Scientist: How does a small helical protein cover a site where greasy side chains lie among polar and charged ones? The target is a DUF3135 domain-containing protein from the Telluria group, and its partner is a 66-residue minibinder.

Target: METLEQRITQGEQARQVLDNPAFAKAFADIEQEHVEAWKNSPARDPAGRETLWMTVKLLHKLRSTLEAAMTDGRLAKVDLEHEQAMLARERAEGVVIR

Starting binder: MEELAARIFRELFRDEEDLSSFIERYARWAERVAREDDPESRRAVRAAEILLSFLLAVREAGRRAS

In silico complex, binder last:
């Protein structure tokens, strides 16, 4: 089970990857090169064509995994900030911290 | 970073054997393309090297997390 802090860290790492212009260009270039290679691949090489198709699917799954981690990290950050605000009020008001 | 890479491993592959099998097939495809001298093939090989390096890092992260 991941802690709130762990989820936040993963989300920030995913955001850093997705927002990095060098990564975005590299990812687009890799995807384009595999589509071009598939278009130019001979029909007599079905194993190669399957590998290229699997690679494109893998790239799409990678993008969705990073996006999901980023979304989860934002949710964890909101939860942590709410928890910290509640604890700060309890300390300032002398309420027993749960 | 290792926890993000381990998550990527779990989402993309069933287990290490699945990832290793994909790496082997992908590397063989890249080797065939590398025999060509045209600019398109050279770009494809460079892209393949980047992706292979990434997959190897994902596999290492999965090994450390297991």
């Amino acid at each position: 089970m991941e802690t709130l802090e762990q989820r936040i860290t993963q989300g920030e790492q995913a955001r850093q990857v997705l927002d990095n212009p060098a990564f975005a260009k590299a990812f687009a270039d890799i995807e384009q090169e595999h589509v071009e290679a598939w278009k130019n691949s001979p029909a007599r090489d079905p194993a190669g064509r399957e590998t290229l198709w699997m690679t494109v699917k893998l790239l799409h799954k990678l993008r969705s995994t990073l996006e999901a981690a980023m979304t989860d990290g934002r949710l964890a950050k909101v939860d942590l900030e709410h928890e910290q605000a509640m604890l700060a009020r309890e300390r300032a008001e002398g309420v027993v911290i749960r | 970073m290792e926890e993000l890479a381990a998550r990527i491993f779990r989402e993309l592959f069933r287990d290490e054997e699945d990832l290793s099998s994909f790496i082997e097939r992908y590397a063989r495809w890249a080797e065939r393309v590398a025999r060509e001298d045209d600019p398109e093939s050279r770009r494809a090989v460079r892209a393949a090297e980047i992706l292979l390096s990434f997959l190897l890092a994902v596999r290492e992260a999965g090994r450390r997390a297991s």

Colleague: It has to bury nonpolar surface while leaving polar groups with water or a partner. All the structures and binding effects here come from prediction, so they are presumably sensible guesses, but not measurements.

Scientist: The binder's Trp29, in helix 2, rests against the target's His34, Ala37 and Leu52. Assume we change tryptophan 29 to tyrosine. Is binding predicted to drop?

Colleague: No, it is predicted to stay level, and Trp29 stays. Tyr29 keeps only Leu52, but the binder's Arg25 now reaches the target's Thr51, which may compensate.

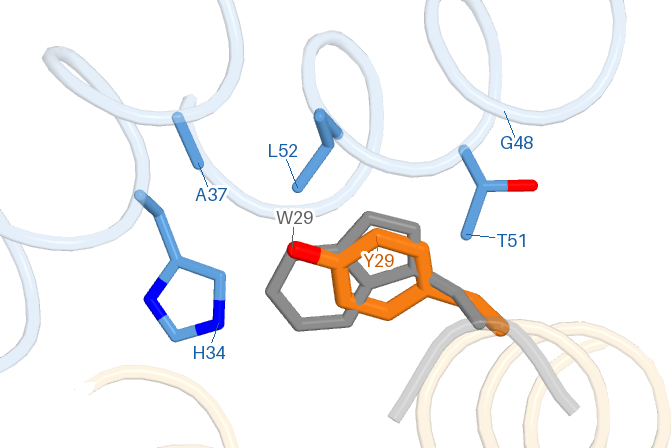
Tryptophan 29 (gray) to tyrosine (orange), with the target's His34, Ala37 and Leu52 in blue. Here and below, any dashes link polar atoms that lie close in one sampled model; some don't hold up in repeat predictions, and the text doesn't count them.

Scientist: The binder's loop residue Phe13 touches the target's Leu58. Good or bad for binding: phenylalanine 13 to leucine?

Colleague: Bad, by the prediction. Leu13 has no lasting contact, and the binder's Met1 loses the target's Gln13. Leucine probably lacks the reach needed from this loop.

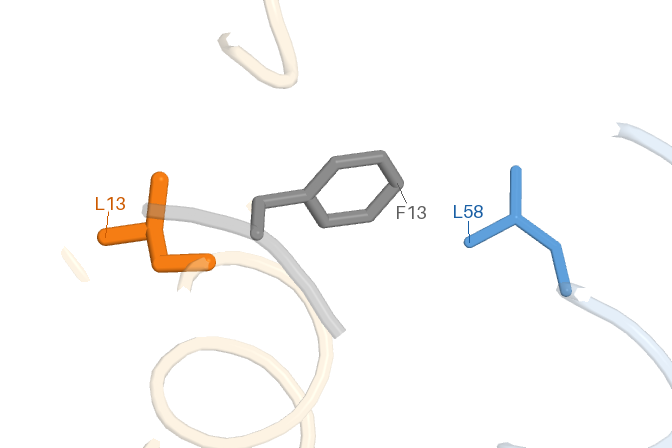
Phenylalanine 13 to leucine, beside the target's Leu58.

Scientist: In helix 1, the binder's Leu4 meets the target's Gln13, Ala14 and Leu66. Does leucine 4 to serine make a better or a worse binder?

Colleague: A far worse one, as modelled, with no reliable placement on the target. Small, polar serine presumably leaves that hydrophobic patch uncovered.

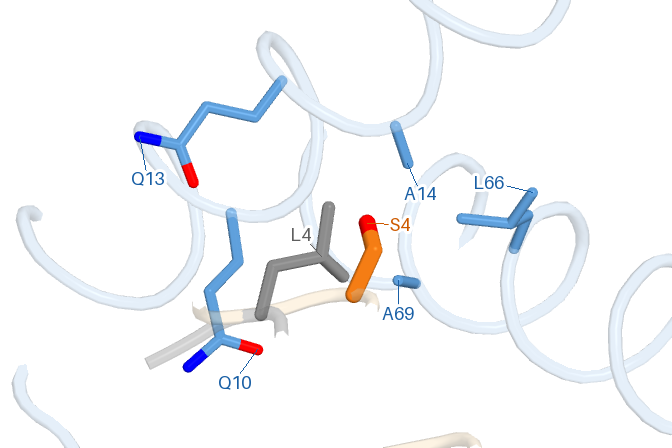
Leucine 4 to serine, laid onto the earlier design's pose, with the target's Gln13, Ala14 and Leu66.

Scientist: Back to the binder's Trp29, against the target's His34, Ala37 and Leu52. Would binding be better or worse after tryptophan 29 to alanine?

Colleague: Far worse, the prediction says, and no convincing complex forms. Since tyrosine is tolerated, this position seems to need bulk, perhaps an aromatic ring.

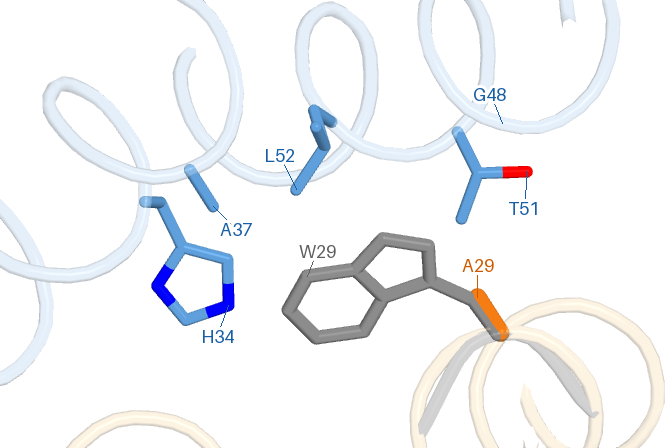
Tryptophan 29 to alanine, laid onto the earlier design's pose, with the target's His34, Ala37 and Leu52.

Scientist: The binder's Phe22, in helix 2, covers the target's Met54, Thr55 and Leu58. How does phenylalanine 22 to threonine rank against the best design so far?

Colleague: Far below it in predicted binding, with the binder's position left uncertain. Threonine is probably too short to span that stretch of target helix.

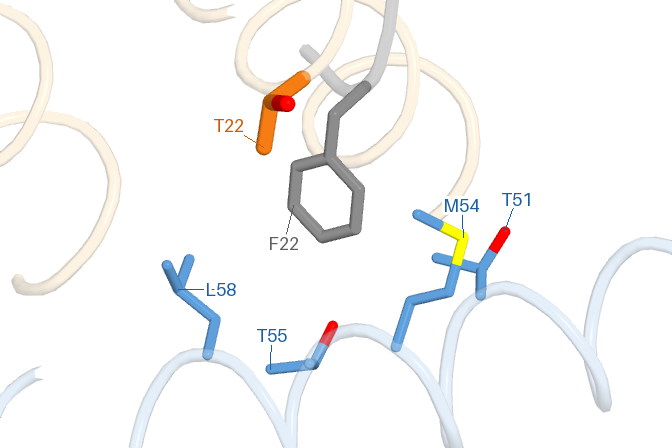
Phenylalanine 22 to threonine, with the target's Met54, Thr55 and Leu58.

Scientist: Assume we combine phenylalanine 13 to tyrosine with alanine 47 to methionine. The binder's Phe13 touches the target's Leu58, while Ala47, in helix 3, touches the target's Ile30 and Glu33. Is binding predicted to drop?

Colleague: Yes, it is predicted to drop. Tyr13 keeps Leu58, and Met47 trades Glu33 for the target's Asp29. The binder's Leu12 and Trp29 lose the target's Leu62 and Ala37, respectively. The fit may shift, but neither substitution can be blamed alone.

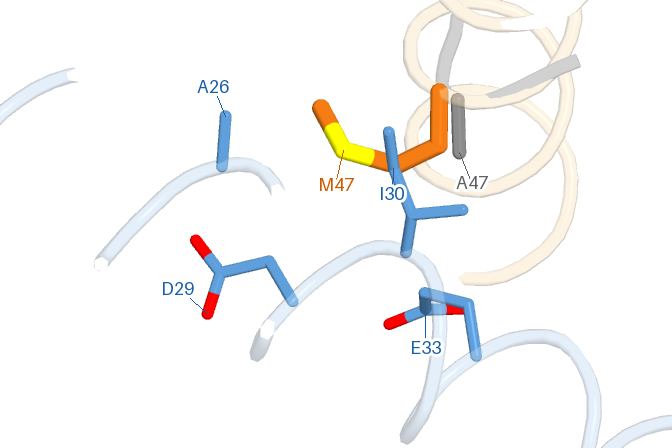
Alanine 47 to methionine, with the target's Asp29, Ile30 and Glu33.

Scientist: The binder's Gly62, in helix 3, makes no consistent contact. Is glycine 62 to alanine good or bad for binding?

Colleague: Neither, as computed. Alanine generally suits helices, but it makes no consistent contact either. The start remains the best design so far.

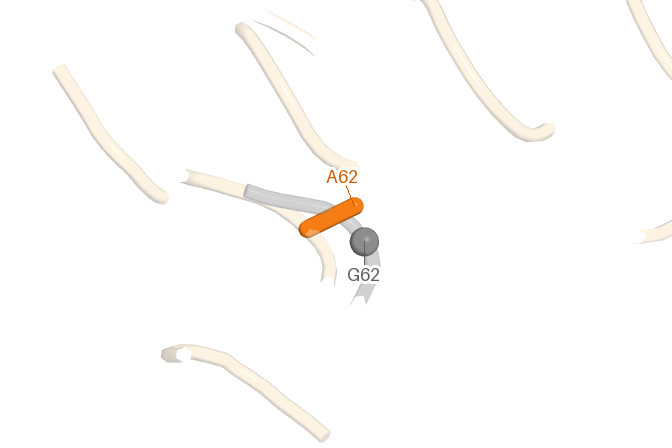
Glycine 62 to alanine, with no target residue near enough to draw.

Scientist: The binder's Arg7, in helix 1, leans on the target's Ala69. Can you assess whether arginine 7 to tyrosine gives a better or a worse binder?

Colleague: A better predicted binder, so Tyr7 is carried forward. It contacts the target's Gln10, Thr65 and Ala69, and the ring's broader coverage probably helps. The binder also gains a backbone hydrogen bond between Leu4 and the target's Gln13, and a salt bridge between Arg10 and the target's Glu2. Its Glu11 loses a salt bridge to the target's Lys61, and its Trp29 loses the target's Ala37.

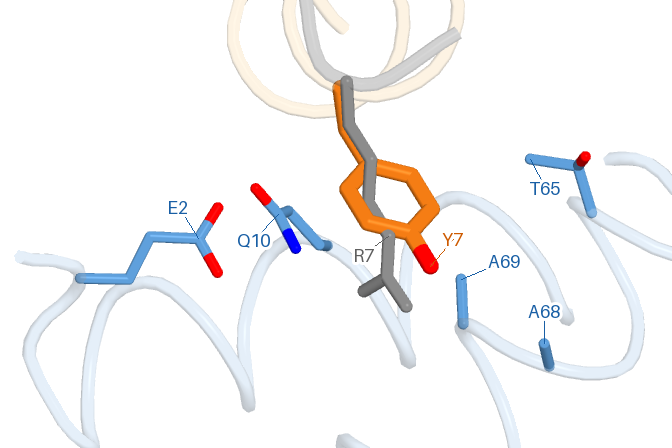
Arginine 7 to tyrosine, with the target's Gln10, Thr65 and Ala69.

Scientist: In helix 3, the binder's Ala44 only grazes the target's Glu33. Would binding be better or worse after alanine 44 to leucine?

Colleague: Better, as modelled, and this becomes the best design so far. Leu44 lies against the target's Glu33, His34 and Ala37, apparently filling spare room. The binder's Tyr26 stops packing against His34 but keeps its hydrogen bond there.

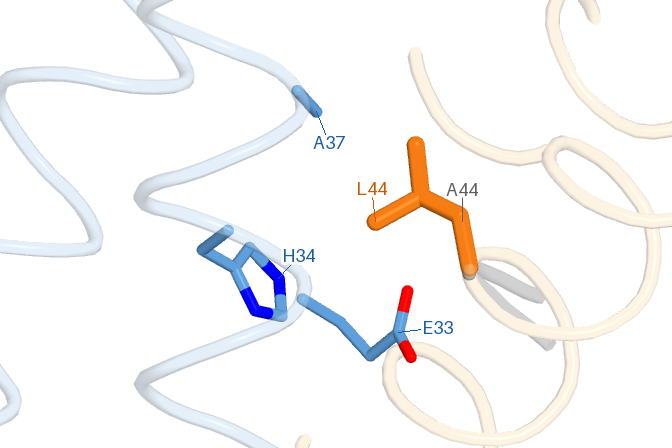
Alanine 44 to leucine, with the target's Glu33, His34 and Ala37.

Scientist: The binder's Tyr7 covers the target's Gln10, Thr65 and Ala69. Its Tyr26, in helix 2, hydrogen bonds to the target's His34 and touches Thr55. Where does a trial of tyrosine 7 to serine with tyrosine 26 to threonine rank?

Colleague: Far below the best design so far, with no dependable predicted complex. Removing both rings probably costs considerable packing, though their separate shares are unknown.

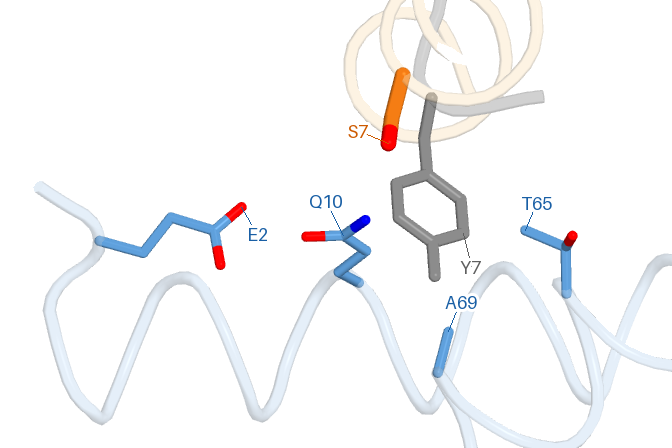
Tyrosine 7 to serine, with the target's Gln10, Thr65 and Ala69.

Scientist: The binder's Ser21, in helix 2, has no regular target partner. Suppose we change serine 21 to alanine. Is binding expected to fall?

Colleague: No, it is expected to hold level, so Ser21 stays. Ala21 also lacks a partner, which likely explains the indifference.

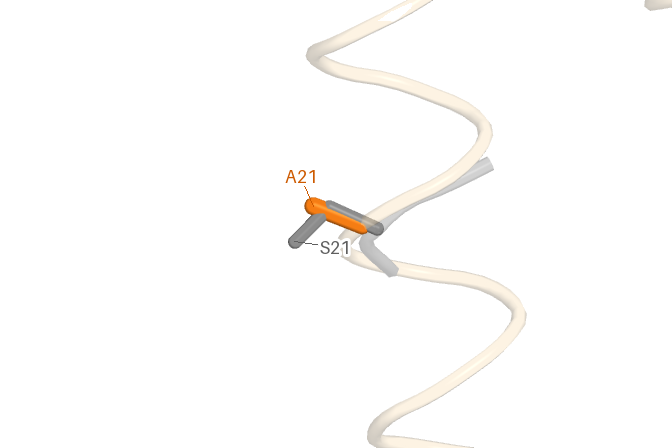
Serine 21 to alanine, with no target residue near enough to draw.

Scientist: The binder's Ala47 sits against the target's Ile30 and Glu33. Good or bad: alanine 47 to arginine?

Colleague: Neither, in the prediction, and it isn't kept. Arg47 retains those contacts and forms salt bridges with the target's Asp29 and Glu33. However, the binder's Leu44 loses the target's His34 and Ala37, and its Ile50 loses the target's Ile30. Lost packing may cancel the charge pairing.

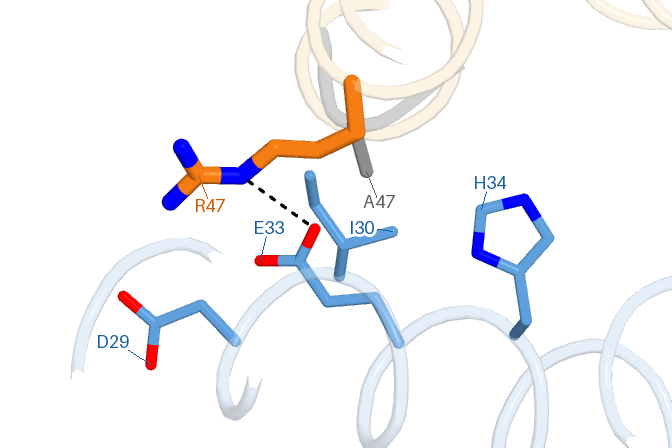
Alanine 47 to arginine, with the target's Asp29, Ile30 and Glu33.

Scientist: The binder's Leu44 meets the target's Glu33, His34 and Ala37. Does leucine 44 to phenylalanine turn this into a better or a worse binder?

Colleague: A far worse one, as computed. Yet Phe44 keeps those partners and adds the target's Leu52, and other contacts appear elsewhere. The contacts don't explain the result; perhaps the rigid ring strains a space that suits leucine.

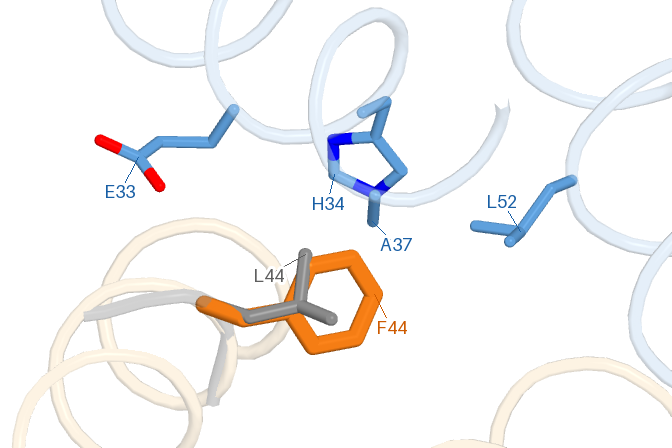
Leucine 44 to phenylalanine, with the target's Glu33, His34, Ala37 and Leu52.

Scientist: In helix 1, the binder's Glu11 touches the target's Thr65. Would it bind better or worse after glutamate 11 to aspartate?

Colleague: Neither; predicted binding is similar, and Glu11 stays. Asp11 keeps that contact, adding a hydrogen bond to Thr65 and a salt bridge to the target's Lys61. Such polar links may gain little over contact with water.

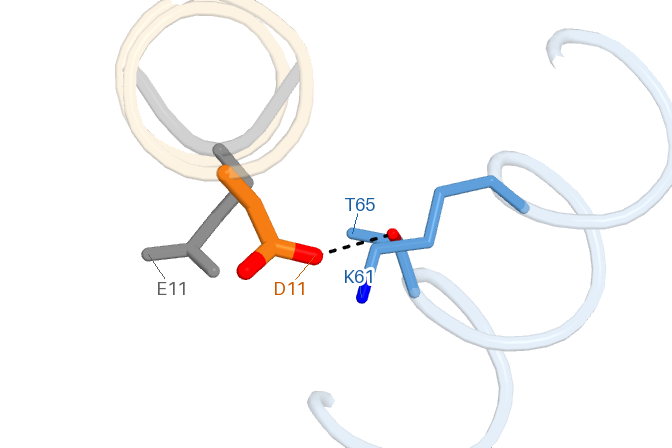
Glutamate 11 to aspartate, with the target's Lys61 and Thr65.

Scientist: The binder's Ala48, in helix 3, just brushes the target's His34. How should alanine 48 to leucine rank against the best design so far?

Colleague: Far below it, by prediction. Leu48 presses against His34, while the binder's Leu44 loses that contact and its Arg43 stops packing against the target's Glu33. The extra bulk probably crowds its neighbors out of place.

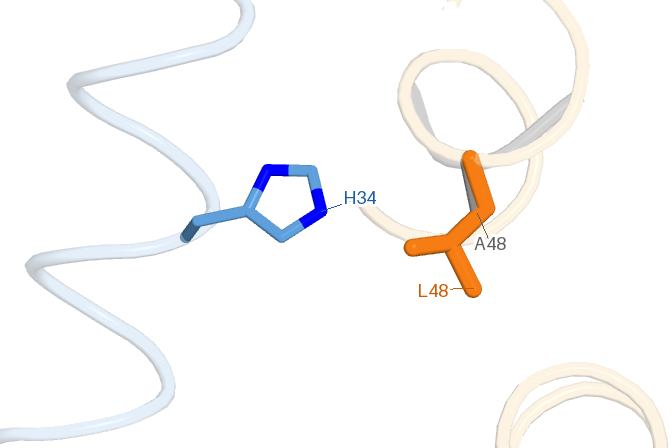
Alanine 48 to leucine, beside the target's His34.

Scientist: The binder's Phe22 still spans the target's Met54, Thr55 and Leu58. Assume we introduce phenylalanine 22 to isoleucine. Is binding predicted to drop?

Colleague: Yes, a drop is predicted. Ile22 holds only Met54. Taken with threonine's larger loss, this suggests that hydrophobic character helps but the ring's reach matters too.

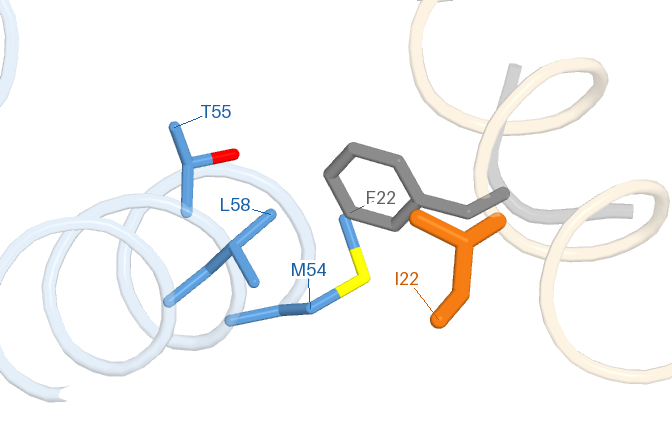
Phenylalanine 22 to isoleucine, with the target's Met54, Thr55 and Leu58.

Scientist: The binder's Arg43, in helix 3, lies along the target's Glu33 and forms a salt bridge with it. Is arginine 43 to lysine good or bad?

Colleague: Neither, as modelled, so Arg43 stays. Lys43 preserves both interactions, suggesting that either positive side chain serves.

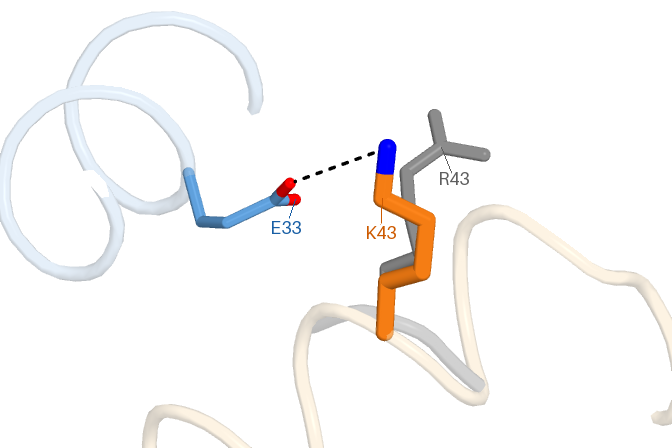
Arginine 43 to lysine, beside the target's Glu33.

Scientist: The binder's Ala5, in helix 1, has no stable contact, and its Phe13 touches the target's Leu58. Does alanine 5 to lysine with phenylalanine 13 to tryptophan make a better or a worse binder?

Colleague: A better one, in the prediction, and both are kept. Lys5 has no stable contact, while Trp13 holds Leu58. The binder's Glu3 gains the target's Thr9, and its Leu12 releases Leu58. The larger ring may cover Leu58 better, but this trial cannot separate the substitutions.

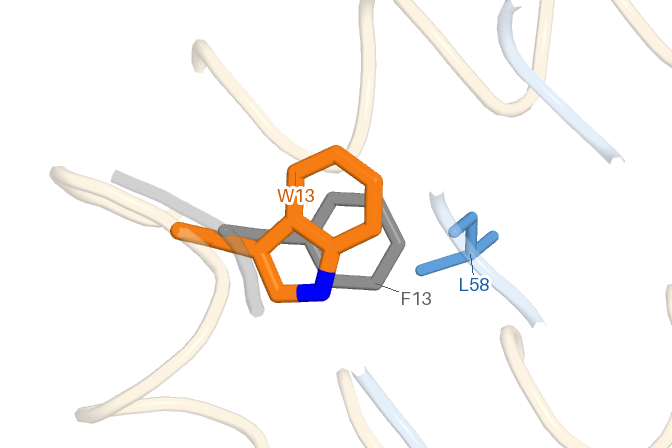
Phenylalanine 13 to tryptophan, beside the target's Leu58.

Scientist: Which design is best overall?

Colleague: The one carrying Lys5, Tyr7, Trp13 and Leu44. Its predicted binding is far better than the start's, and its interface is modelled with confidence.

Final binder: MEELKAYIFRELWRDEEDLSSFIERYARWAERVAREDDPESRRLVRAAEILLSFLLAVREAGRRAS

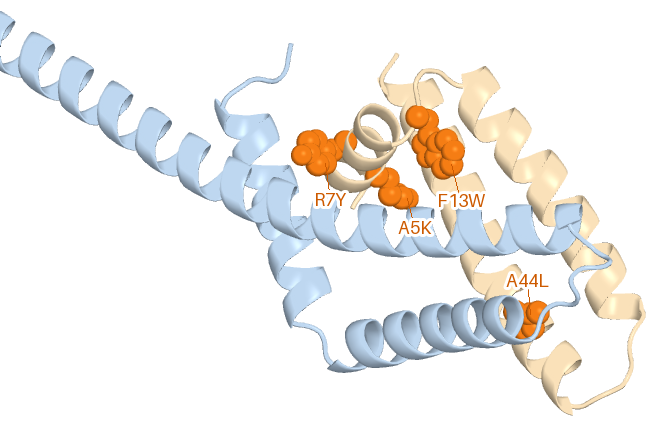
The whole final complex, with the target pale blue, the binder pale orange and side chains that differ from the start as orange spheres.

Scientist: So what does this target want from a binder?

Colleague: The predictions favor well-fitted hydrophobic packing along its helices. On the binder, that means leucine at 4 against the target's Ala14 and Leu66, tyrosine at 7 across the target's Gln10, Thr65 and Ala69, and phenylalanine at 22 over the target's Met54, Thr55 and Leu58. Position 29 takes tryptophan or tyrosine near the target's Leu52. Position 13 seems to prefer a large ring, with tryptophan favored alongside Lys5. Tyr26, hydrogen bonded to the target's His34, looks worth keeping, though it is never changed alone.

In the binder's helix 3, the predictions favor leucine at 44, small alanine at 48, and either arginine or lysine at 43 beside the target's Glu33. They disfavor small side chains at 4, 22 and 29, branched aliphatic replacements at 13 and 22, phenylalanine at 44 and leucine at 48. Added salt bridges from 11 or 47 bring no clear predicted gain, so a longer list of contacts need not mean a better fit.